# Side-chain replacements in a minibinder against the EphA8 fibronectin type-III domain

The starting design is a 93-residue minibinder that lays its third strand alongside a strand of the target, a fibronectin type-III domain of mouse Ephrin type-A receptor 8. All structures and outcomes here are computed predictions, with no experimental check behind them.

Target: PPSAPVNLISSVNGTSVTLEWAPPLDPGGRSDITYNAVCRRCPWALSHCEACGSGTRFVPQQTSLAQASLLVANLLAHMNYSFWIEAVNGVSNLSPEPRSAAVVNITTNQA

Starting binder: LPDGSTSVPVSGTVDPNGNVTVLVDADGGTYQFVTKYPVKPFTVQATIDVATDDVDLTFTADDDDSEEARRLRRAIRSFLRRVARRIRARRRQ

A model of the two together, with the target as the first chain:
């Protein structure tokens, strides 16, 4: 499987966050890298985190991203969020090895 | 200020596991850069001149000439210049 994406940048603006990153240093020997985003919200400072809810929007999409960027919109105001970005290739689902992820924790602002 | 330019303070740290976080909080926006630097703990201080994209960057480990440290410095400078452009764009609106 690919290594984690590197150089993760978050830009929080109100209740939206823009995530950007660079491709993994080790793509797992393939060039068919896509990315998946995991979104958790953490009311209690990275403890008791939960799924971000169905109202959360991912632009262009949450999974199988062909680009190294993502907009996450419709987040709750004044809330702690944790985002994981993992890189996968066409054979990652067949591998028993755990995937590595780049992680950023952010707090949203007023709407 | 003549065109709304200002220097924006920047802070950053490396934890014992080599996780680097650089944070800029300006004009209601928060910008964060996260990467790995496995060499040693250090701190970073910087200012950004929003009008010129000039970055003044200081590390506690300024004598580290390793390839990893050079890549980290370049990555941080690139990030800060992008933040300056975003701050300028927001101020024009």
């Amino acid at each position: 499987p690919p290594s984690a994406p590197v150089n993760l940048i978050s830009s929080v603006n109100g209740t939206s966050v823009t995530l950007e990153w660079a491709p993994p240093l080790d793509p797992g020997g393939r060039s068919d890298i896509t990315y998946n985003a995991v979104c958790r919200r953490c009311p209690w400072a990275l403890s008791h985190c939960e799924a971000c809810g169905s109202g959360t929007r991912f632009v262009p999409q949450q999974t199988s991203l062909a680009q190294a960027s993502l907009l996450v919109a419709n987040l709750l105001a004044h809330m702690n969020y944790s985002f994981w970005i993992e890189a996968v290739n066409g054979v990652s689902n067949l591998s028993p090895e755990p995937r590595s992820a780049a992680v950023v924790n952010i707090t949203t602002n007023q709407a | 200020l003549p065109d709304g330019s200002t220097s924006v303070p920047v802070s950053g740290t490396v934890d014992p596991n080599g996780n680097v976080t650089v944070l800029v909080d300006a004009d209601g926006g928060t910008y964060q850069f996260v990467t790995k630097y496995p060499v040693k703990p250090f701190t970073v201080q910087a200012t950004i001149d929003v009008a010129t994209d000039d970055v003044d960057l200081t590390f506690t480990a300024d004598d580290d000439d390793s390839e990893e440290a050079r890549r980290l410095r370049r990555a941080i400078r690139s990030f800060l210049r992008r933040v300056a452009r975003r701050i300028r764009a927001r101020r024009r609106q």

Binder Thr30, Gln32 and Val34 form backbone hydrogen bonds with target Val12, Ser10 and Leu8, respectively. Between them, binder Tyr31 and Phe33 rest against the same stretch of target, and binder Thr35 hydrogen-bonds to target Asn7. From the binder's helix, Phe79 meets target Ile9, while Arg82 and Arg86 form salt bridges with target Glu20. Every replacement below is in the binder.

## Step 1: p.Phe33Tyr/p.Val34Tyr

Two neighbours on the pairing strand become tyrosine. Phe33 lies against target Asn7 and Ile9, while Val34 pairs with target Leu8 and leans on target Val104.

The double replacement is predicted to weaken binding, so the start remains the running best. The variant cannot be placed reliably on the target. Added bulk is a plausible cause, but this step cannot say at which position.

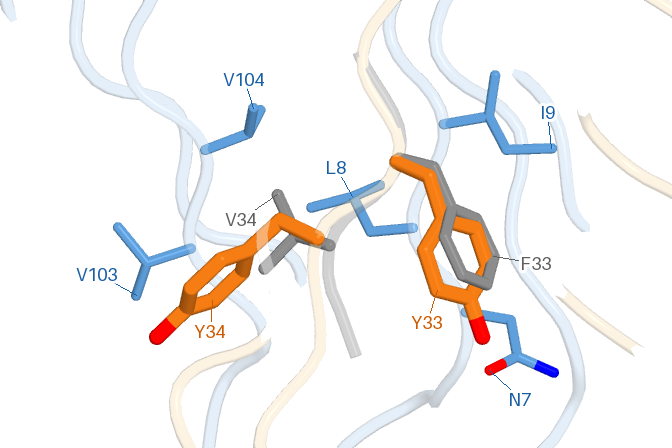
Close-up of p.Phe33Tyr/p.Val34Tyr laid onto the earlier pose, with old side chains gray, new ones orange and target Asn7, Leu8, Ile9, Val103 and Val104 blue. In every panel, a dashed line is a polar contact in that particular model; the description keeps to bonds found in a majority of the models.

## Step 2: p.Val34Tyr

This time only Val34, beside target Leu8 and Val104, becomes tyrosine.

The modelled effect is a probable impairment, and the replacement is dropped. Again no dependable pose emerges, so this change is enough to do harm without Tyr33. Valine is compact and favors strands, and a large ring may fit poorly in its place.

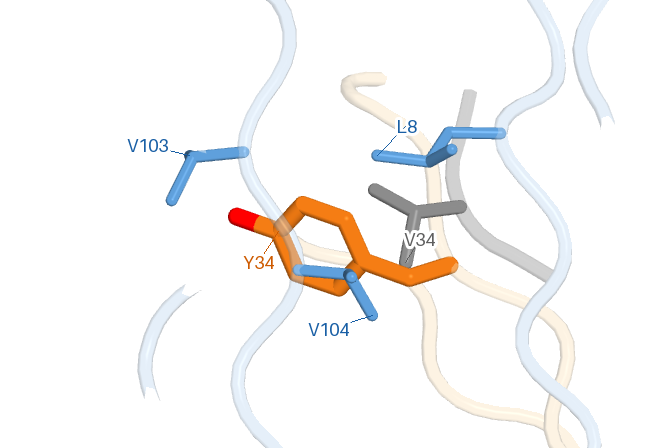
Close-up of p.Val34Tyr with target Leu8, Val103 and Val104.

## Step 3: p.Tyr31Leu

Binder Tyr31, which rests on target Ser11, trades its ring and hydroxyl for an aliphatic side chain.

The binder bearing p.Tyr31Leu underperforms the running best in the prediction and is set aside. Its position on the target is uncertain. Perhaps a flat ring covers this part of the strand better than leucine can.

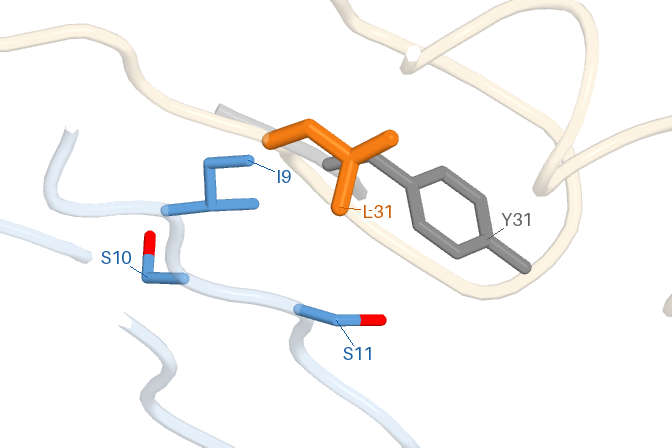
Close-up of p.Tyr31Leu with target Ile9, Ser10 and Ser11.

## Step 4: p.Phe33Ser

A small polar serine takes the place of binder Phe33, whose ring lies against target Asn7 and Ile9.

The variant shows a loss of predicted affinity, so phenylalanine stays. There is no trustworthy pose to inspect, but serine presumably offers too little nonpolar surface to stand in for the ring.

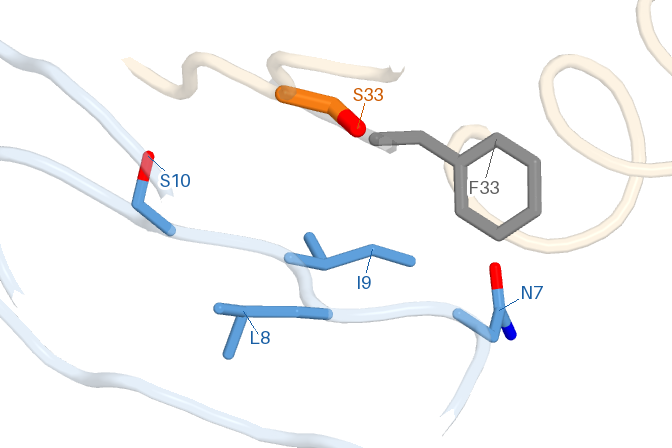
Close-up of p.Phe33Ser with target Asn7, Leu8, Ile9 and Ser10.

## Step 5: p.Arg86Ile/p.Arg90Val

Two helix arginines become hydrophobic. Arg86 hydrogen-bonds to target Ser11 and pairs with the charge of target Glu20, whereas Arg90 only grazes target Asn13.

Predicted affinity is compromised, and both arginines are retained. The variant settles into no clear binding mode. Losing the polar contacts of Arg86 could explain this, as could putting beta-branched residues in a helix, and the two replacements cannot be judged separately.

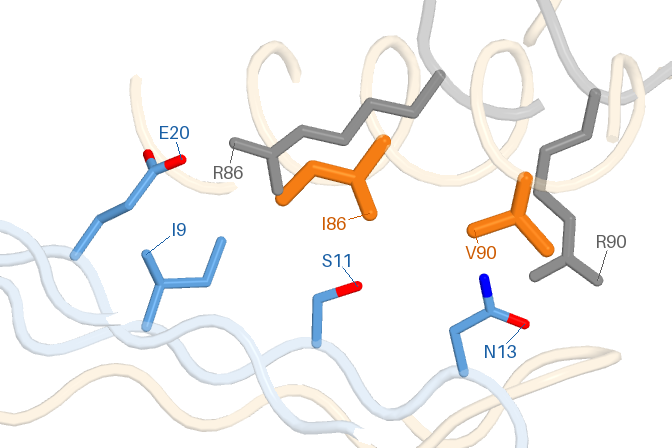
Close-up of p.Arg86Ile/p.Arg90Val with target Ile9, Ser11, Asn13 and Glu20.

## Step 6: p.Gly29Val

Binder Gly29, at the start of the pairing strand, makes only glancing contact with target Val12. Valine gives this position a side chain.

Against the running best, the predicted advantage goes to the variant, and Val29 is carried forward. It now sits against target Asn13. Valine is also less flexible than glycine and more at home in a strand, so it may steady the backbone next to the pairing of binder Thr30 with target Val12.

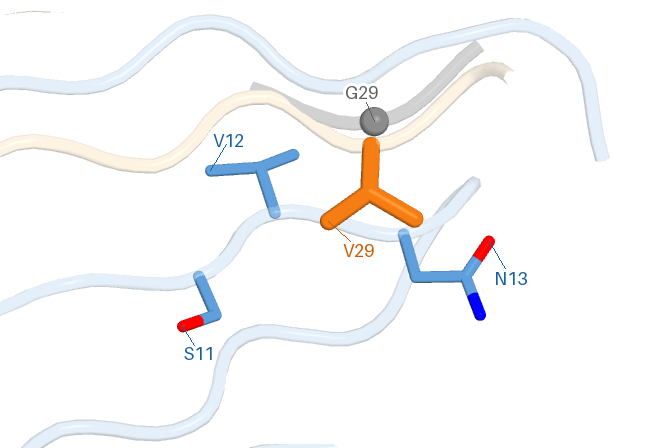
Close-up of p.Gly29Val with target Ser11, Val12 and Asn13.

## Step 7: p.Val34Thr

Binder Val34 still pairs with target Leu8 and touches target Val104. Threonine has nearly the same shape, with a hydroxyl in place of one methyl group.

This replacement weakens computed binding and is not kept. The backbone bond to Leu8 survives, but the contact with Val104 goes, and binder Phe33 comes away from target Ile9. Since size hardly changes, the inference is that position 34 needs to be nonpolar as well as compact.

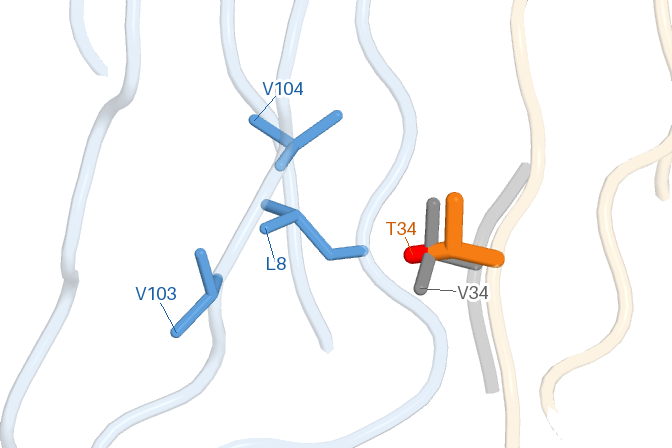
Close-up of p.Val34Thr with target Leu8, Val103 and Val104.

## Step 8: p.Phe42Met

Phe42 sits on the binder's fourth strand and has no lasting contact with the target. It becomes methionine, which is also hydrophobic but more flexible.

The prediction is a probable improvement, and Met42 joins the running best. It makes no consistent target contact either, so the contacts do not explain the gain. An effect on the binder's own packing is one possibility.

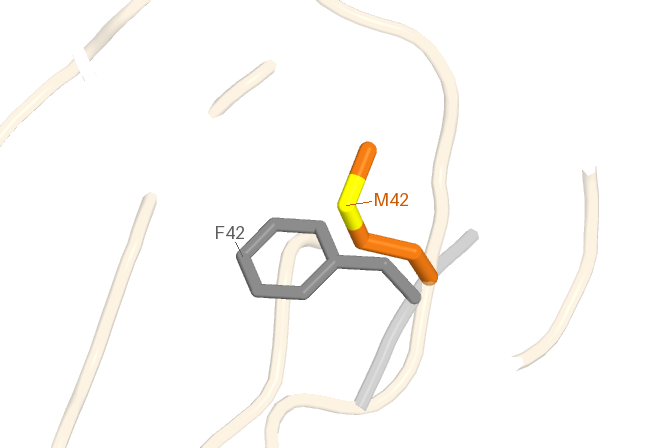
Close-up of p.Phe42Met, with no target residue near enough to be drawn.

## Step 9: p.Val34Trp

Tryptophan, the largest side chain, goes where binder Val34 meets target Leu8 and Val104.

The binder bearing it falls far short of the running best in predicted binding, so valine stays. Trp34 keeps the backbone bond and lies against target Leu8 and Ala102 instead of Val104. Meanwhile binder Gln32 loses its contact with target Val104 and its hydrogen bond to the backbone of target Asn105, and binder Phe33 leaves target Ile9. The ring seems to find room at the expense of neighbouring contacts.

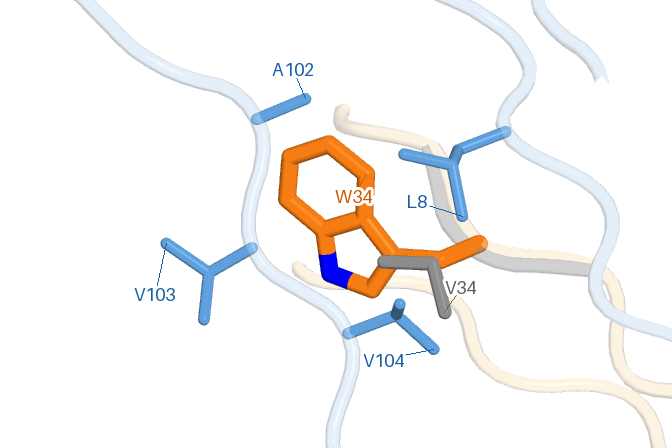
Close-up of p.Val34Trp with target Leu8, Ala102, Val103 and Val104.

## Step 10: p.Val34Tyr

Tyrosine again replaces the valine beside target Leu8 and Val104, now in a binder carrying Val29 and Met42.

The result is a loss of predicted affinity, and the running best stands. This time there is a pose to read: Tyr34 keeps the backbone bond and rests on Leu8, but binder Gln32 and Phe33 give up the same contacts as with tryptophan. Every alternative tried at position 34 loses the packing against target Val104, which suggests that backbone pairing alone is not enough.

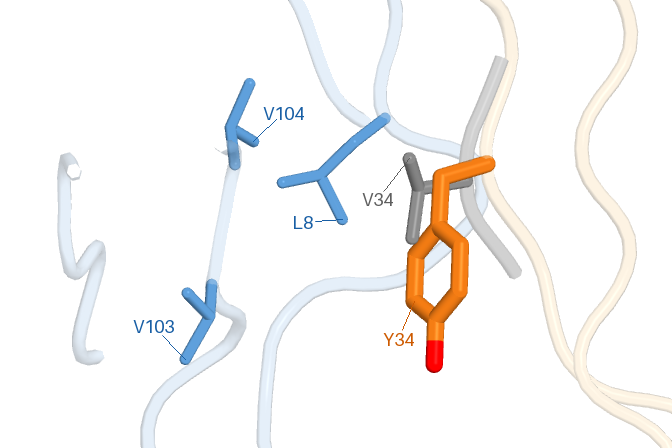
Close-up of p.Val34Tyr with target Leu8, Val103 and Val104.

## Step 11: p.Val29Gln/p.Arg86Asn

In the running best, Val29 touches target Ser11 and Asn13, and Arg86 forms a salt bridge with target Glu20. Both become neutral amides.

Modelled affinity is compromised, and neither replacement is kept. Gln29 stays against Asn13 and hydrogen-bonds to Ser11, while the shorter Asn86 has no stable hold on the target. The lost salt bridge may outweigh the new hydrogen bond, although giving up valine's strand preference could matter too.

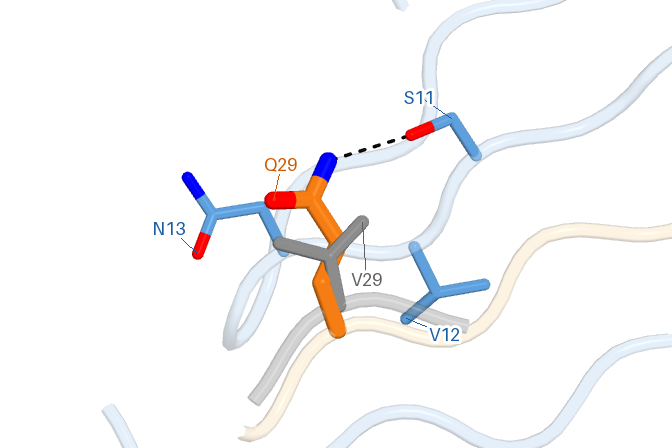
Close-up of p.Val29Gln with target Ser11, Val12 and Asn13.

## Step 12: p.Gly28Asp/p.Arg82Leu

Binder Gly28, in the loop before the pairing strand, at this point only brushes target Val12, Asn13 and Asn109. Binder Arg82 forms a salt bridge with target Glu20. The first position gains a negative charge and the second loses a positive one.

The computed comparison favors the variant, which becomes the running best. Asp28 brushes the same residues plus target Gly14, and Leu82 just reaches target Ile9. The salt bridge from position 82 is gone, as is the contact of binder Phe33 with Ile9, so the contacts offer little explanation. Leucine may suit the nonpolar surroundings of Ile9, but this step alone cannot assign credit.

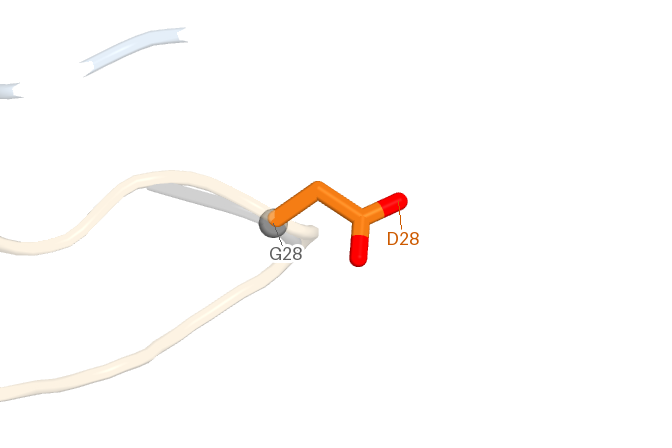
Close-up of p.Gly28Asp, with no target residue near enough to be drawn.

## Step 13: p.Asp28Gly

Binder Asp28, in light contact with target Val12, Asn13, Gly14 and Asn109, returns to glycine while Leu82 stays.

The reversal has essentially no effect on predicted binding, so the running best keeps Asp28. Glycine skims the same residues except Gly14. With aspartate apparently dispensable, p.Arg82Leu is the likely source of the previous gain.

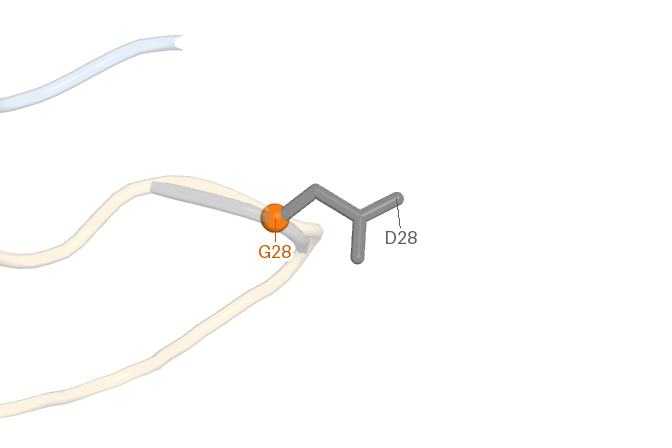
Close-up of p.Asp28Gly, with no target residue near enough to be drawn.

## Step 14: p.Asp28Asn

The same aspartate, loosely touching target Val12, Asn13, Gly14 and Asn109, now becomes its neutral amide.

The modelled effect is a probable impairment, and a large one, so Asp28 stays. Asn28 retains only faint contact with Val12 and Asn109. Loss of charge alone is a poor explanation, because glycine is also neutral and is tolerated. The contacts do not account for a drop of this size.

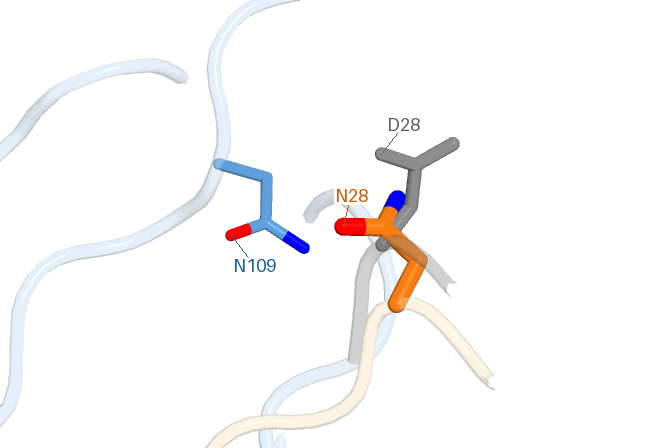
Close-up of p.Asp28Asn with target Asn109.

## Step 15: p.Phe79Leu

Phe79 reaches from the binder's helix to target Ile9. Leucine keeps the position hydrophobic with a smaller side chain.

The binder bearing p.Phe79Leu is predicted to underperform the running best by a wide margin and is dropped. Leu79 still touches Ile9, so the presence of that contact does not explain the difference. The ring probably fills the space between helix and target more completely, and it may support the binder's fold.

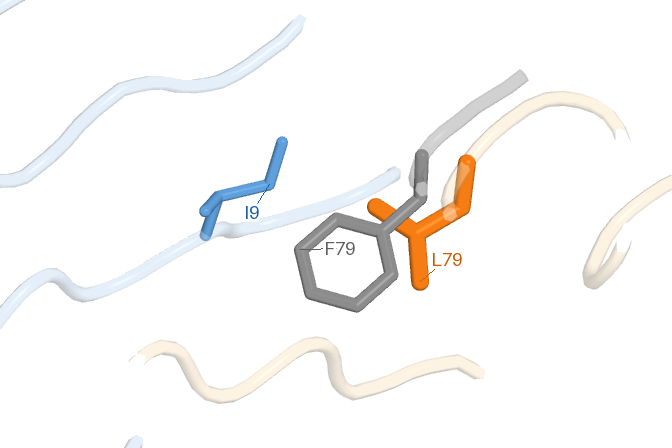
Close-up of p.Phe79Leu with target Ile9.

## Step 16: p.Phe33Val

Binder Phe33, which now rests only on target Asn7, becomes a smaller, strand-favoring valine.

Predicted affinity falls, and phenylalanine is retained. Val33 touches both Asn7 and target Ile9, so reaching more of the target does not guarantee a better design. Together with the serine result, this suggests that the bulk or flat shape of the ring matters.

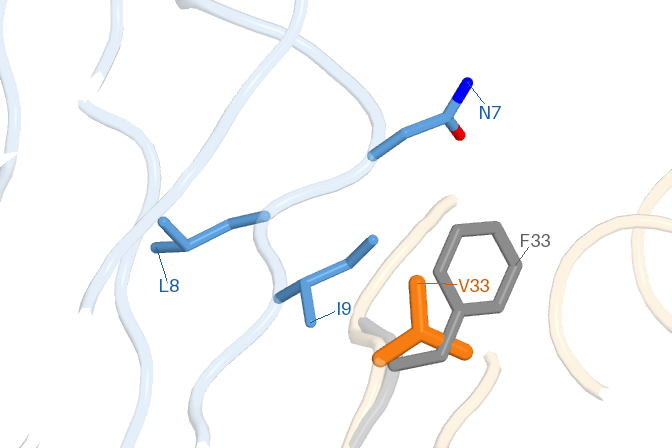
Close-up of p.Phe33Val with target Asn7, Leu8 and Ile9.

## The overall best and what this target wants

The best design is the one from step 12, carrying p.Gly28Asp/p.Gly29Val/p.Phe42Met/p.Arg82Leu. Its predicted binding is far better than that of the start, and its interface is modelled with confidence.

Final binder: LPDGSTSVPVSGTVDPNGNVTVLVDADDVTYQFVTKYPVKPMTVQATIDVATDDVDLTFTADDDDSEEARRLRRAIRSFLRLVARRIRARRRQ

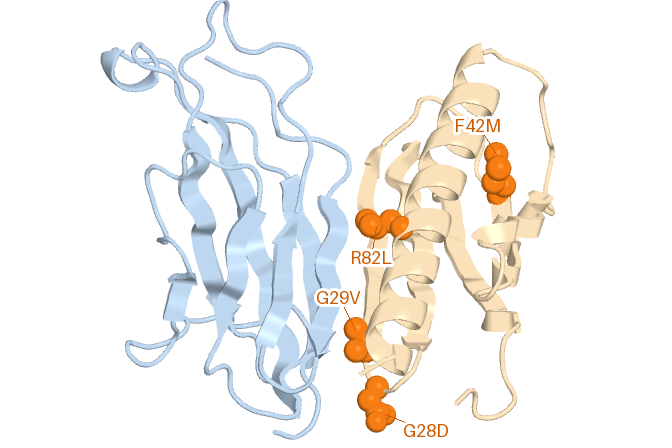
The whole final complex, with the target pale blue, the binder pale orange and the side chains that differ from the start as orange spheres.

The predictions favor a binder strand whose positions 30, 32 and 34 pair with the backbone of target Val12, Ser10 and Leu8. Hydrogen bonds from binder Gln32 to the backbone of target Asn105, and from binder Thr35 to target Asn7, accompany that pairing. Along the binder strand, the preferred side chains are valine at 29, tyrosine at 31, phenylalanine at 33 and a compact, nonpolar valine at 34 against target Val104.

On the binder's helix, the predictions favor phenylalanine at 79 against target Ile9 and leucine over arginine at 82. Arginine at 86, facing target Glu20, looks worth keeping, though it is never replaced alone. Away from the interface, methionine is preferred to phenylalanine at binder position 42.

The binder replacements they disfavor are large rings or threonine at 34, smaller side chains in place of the rings at 31, 33 and 79, and asparagine at 28, where aspartate and glycine do about equally well.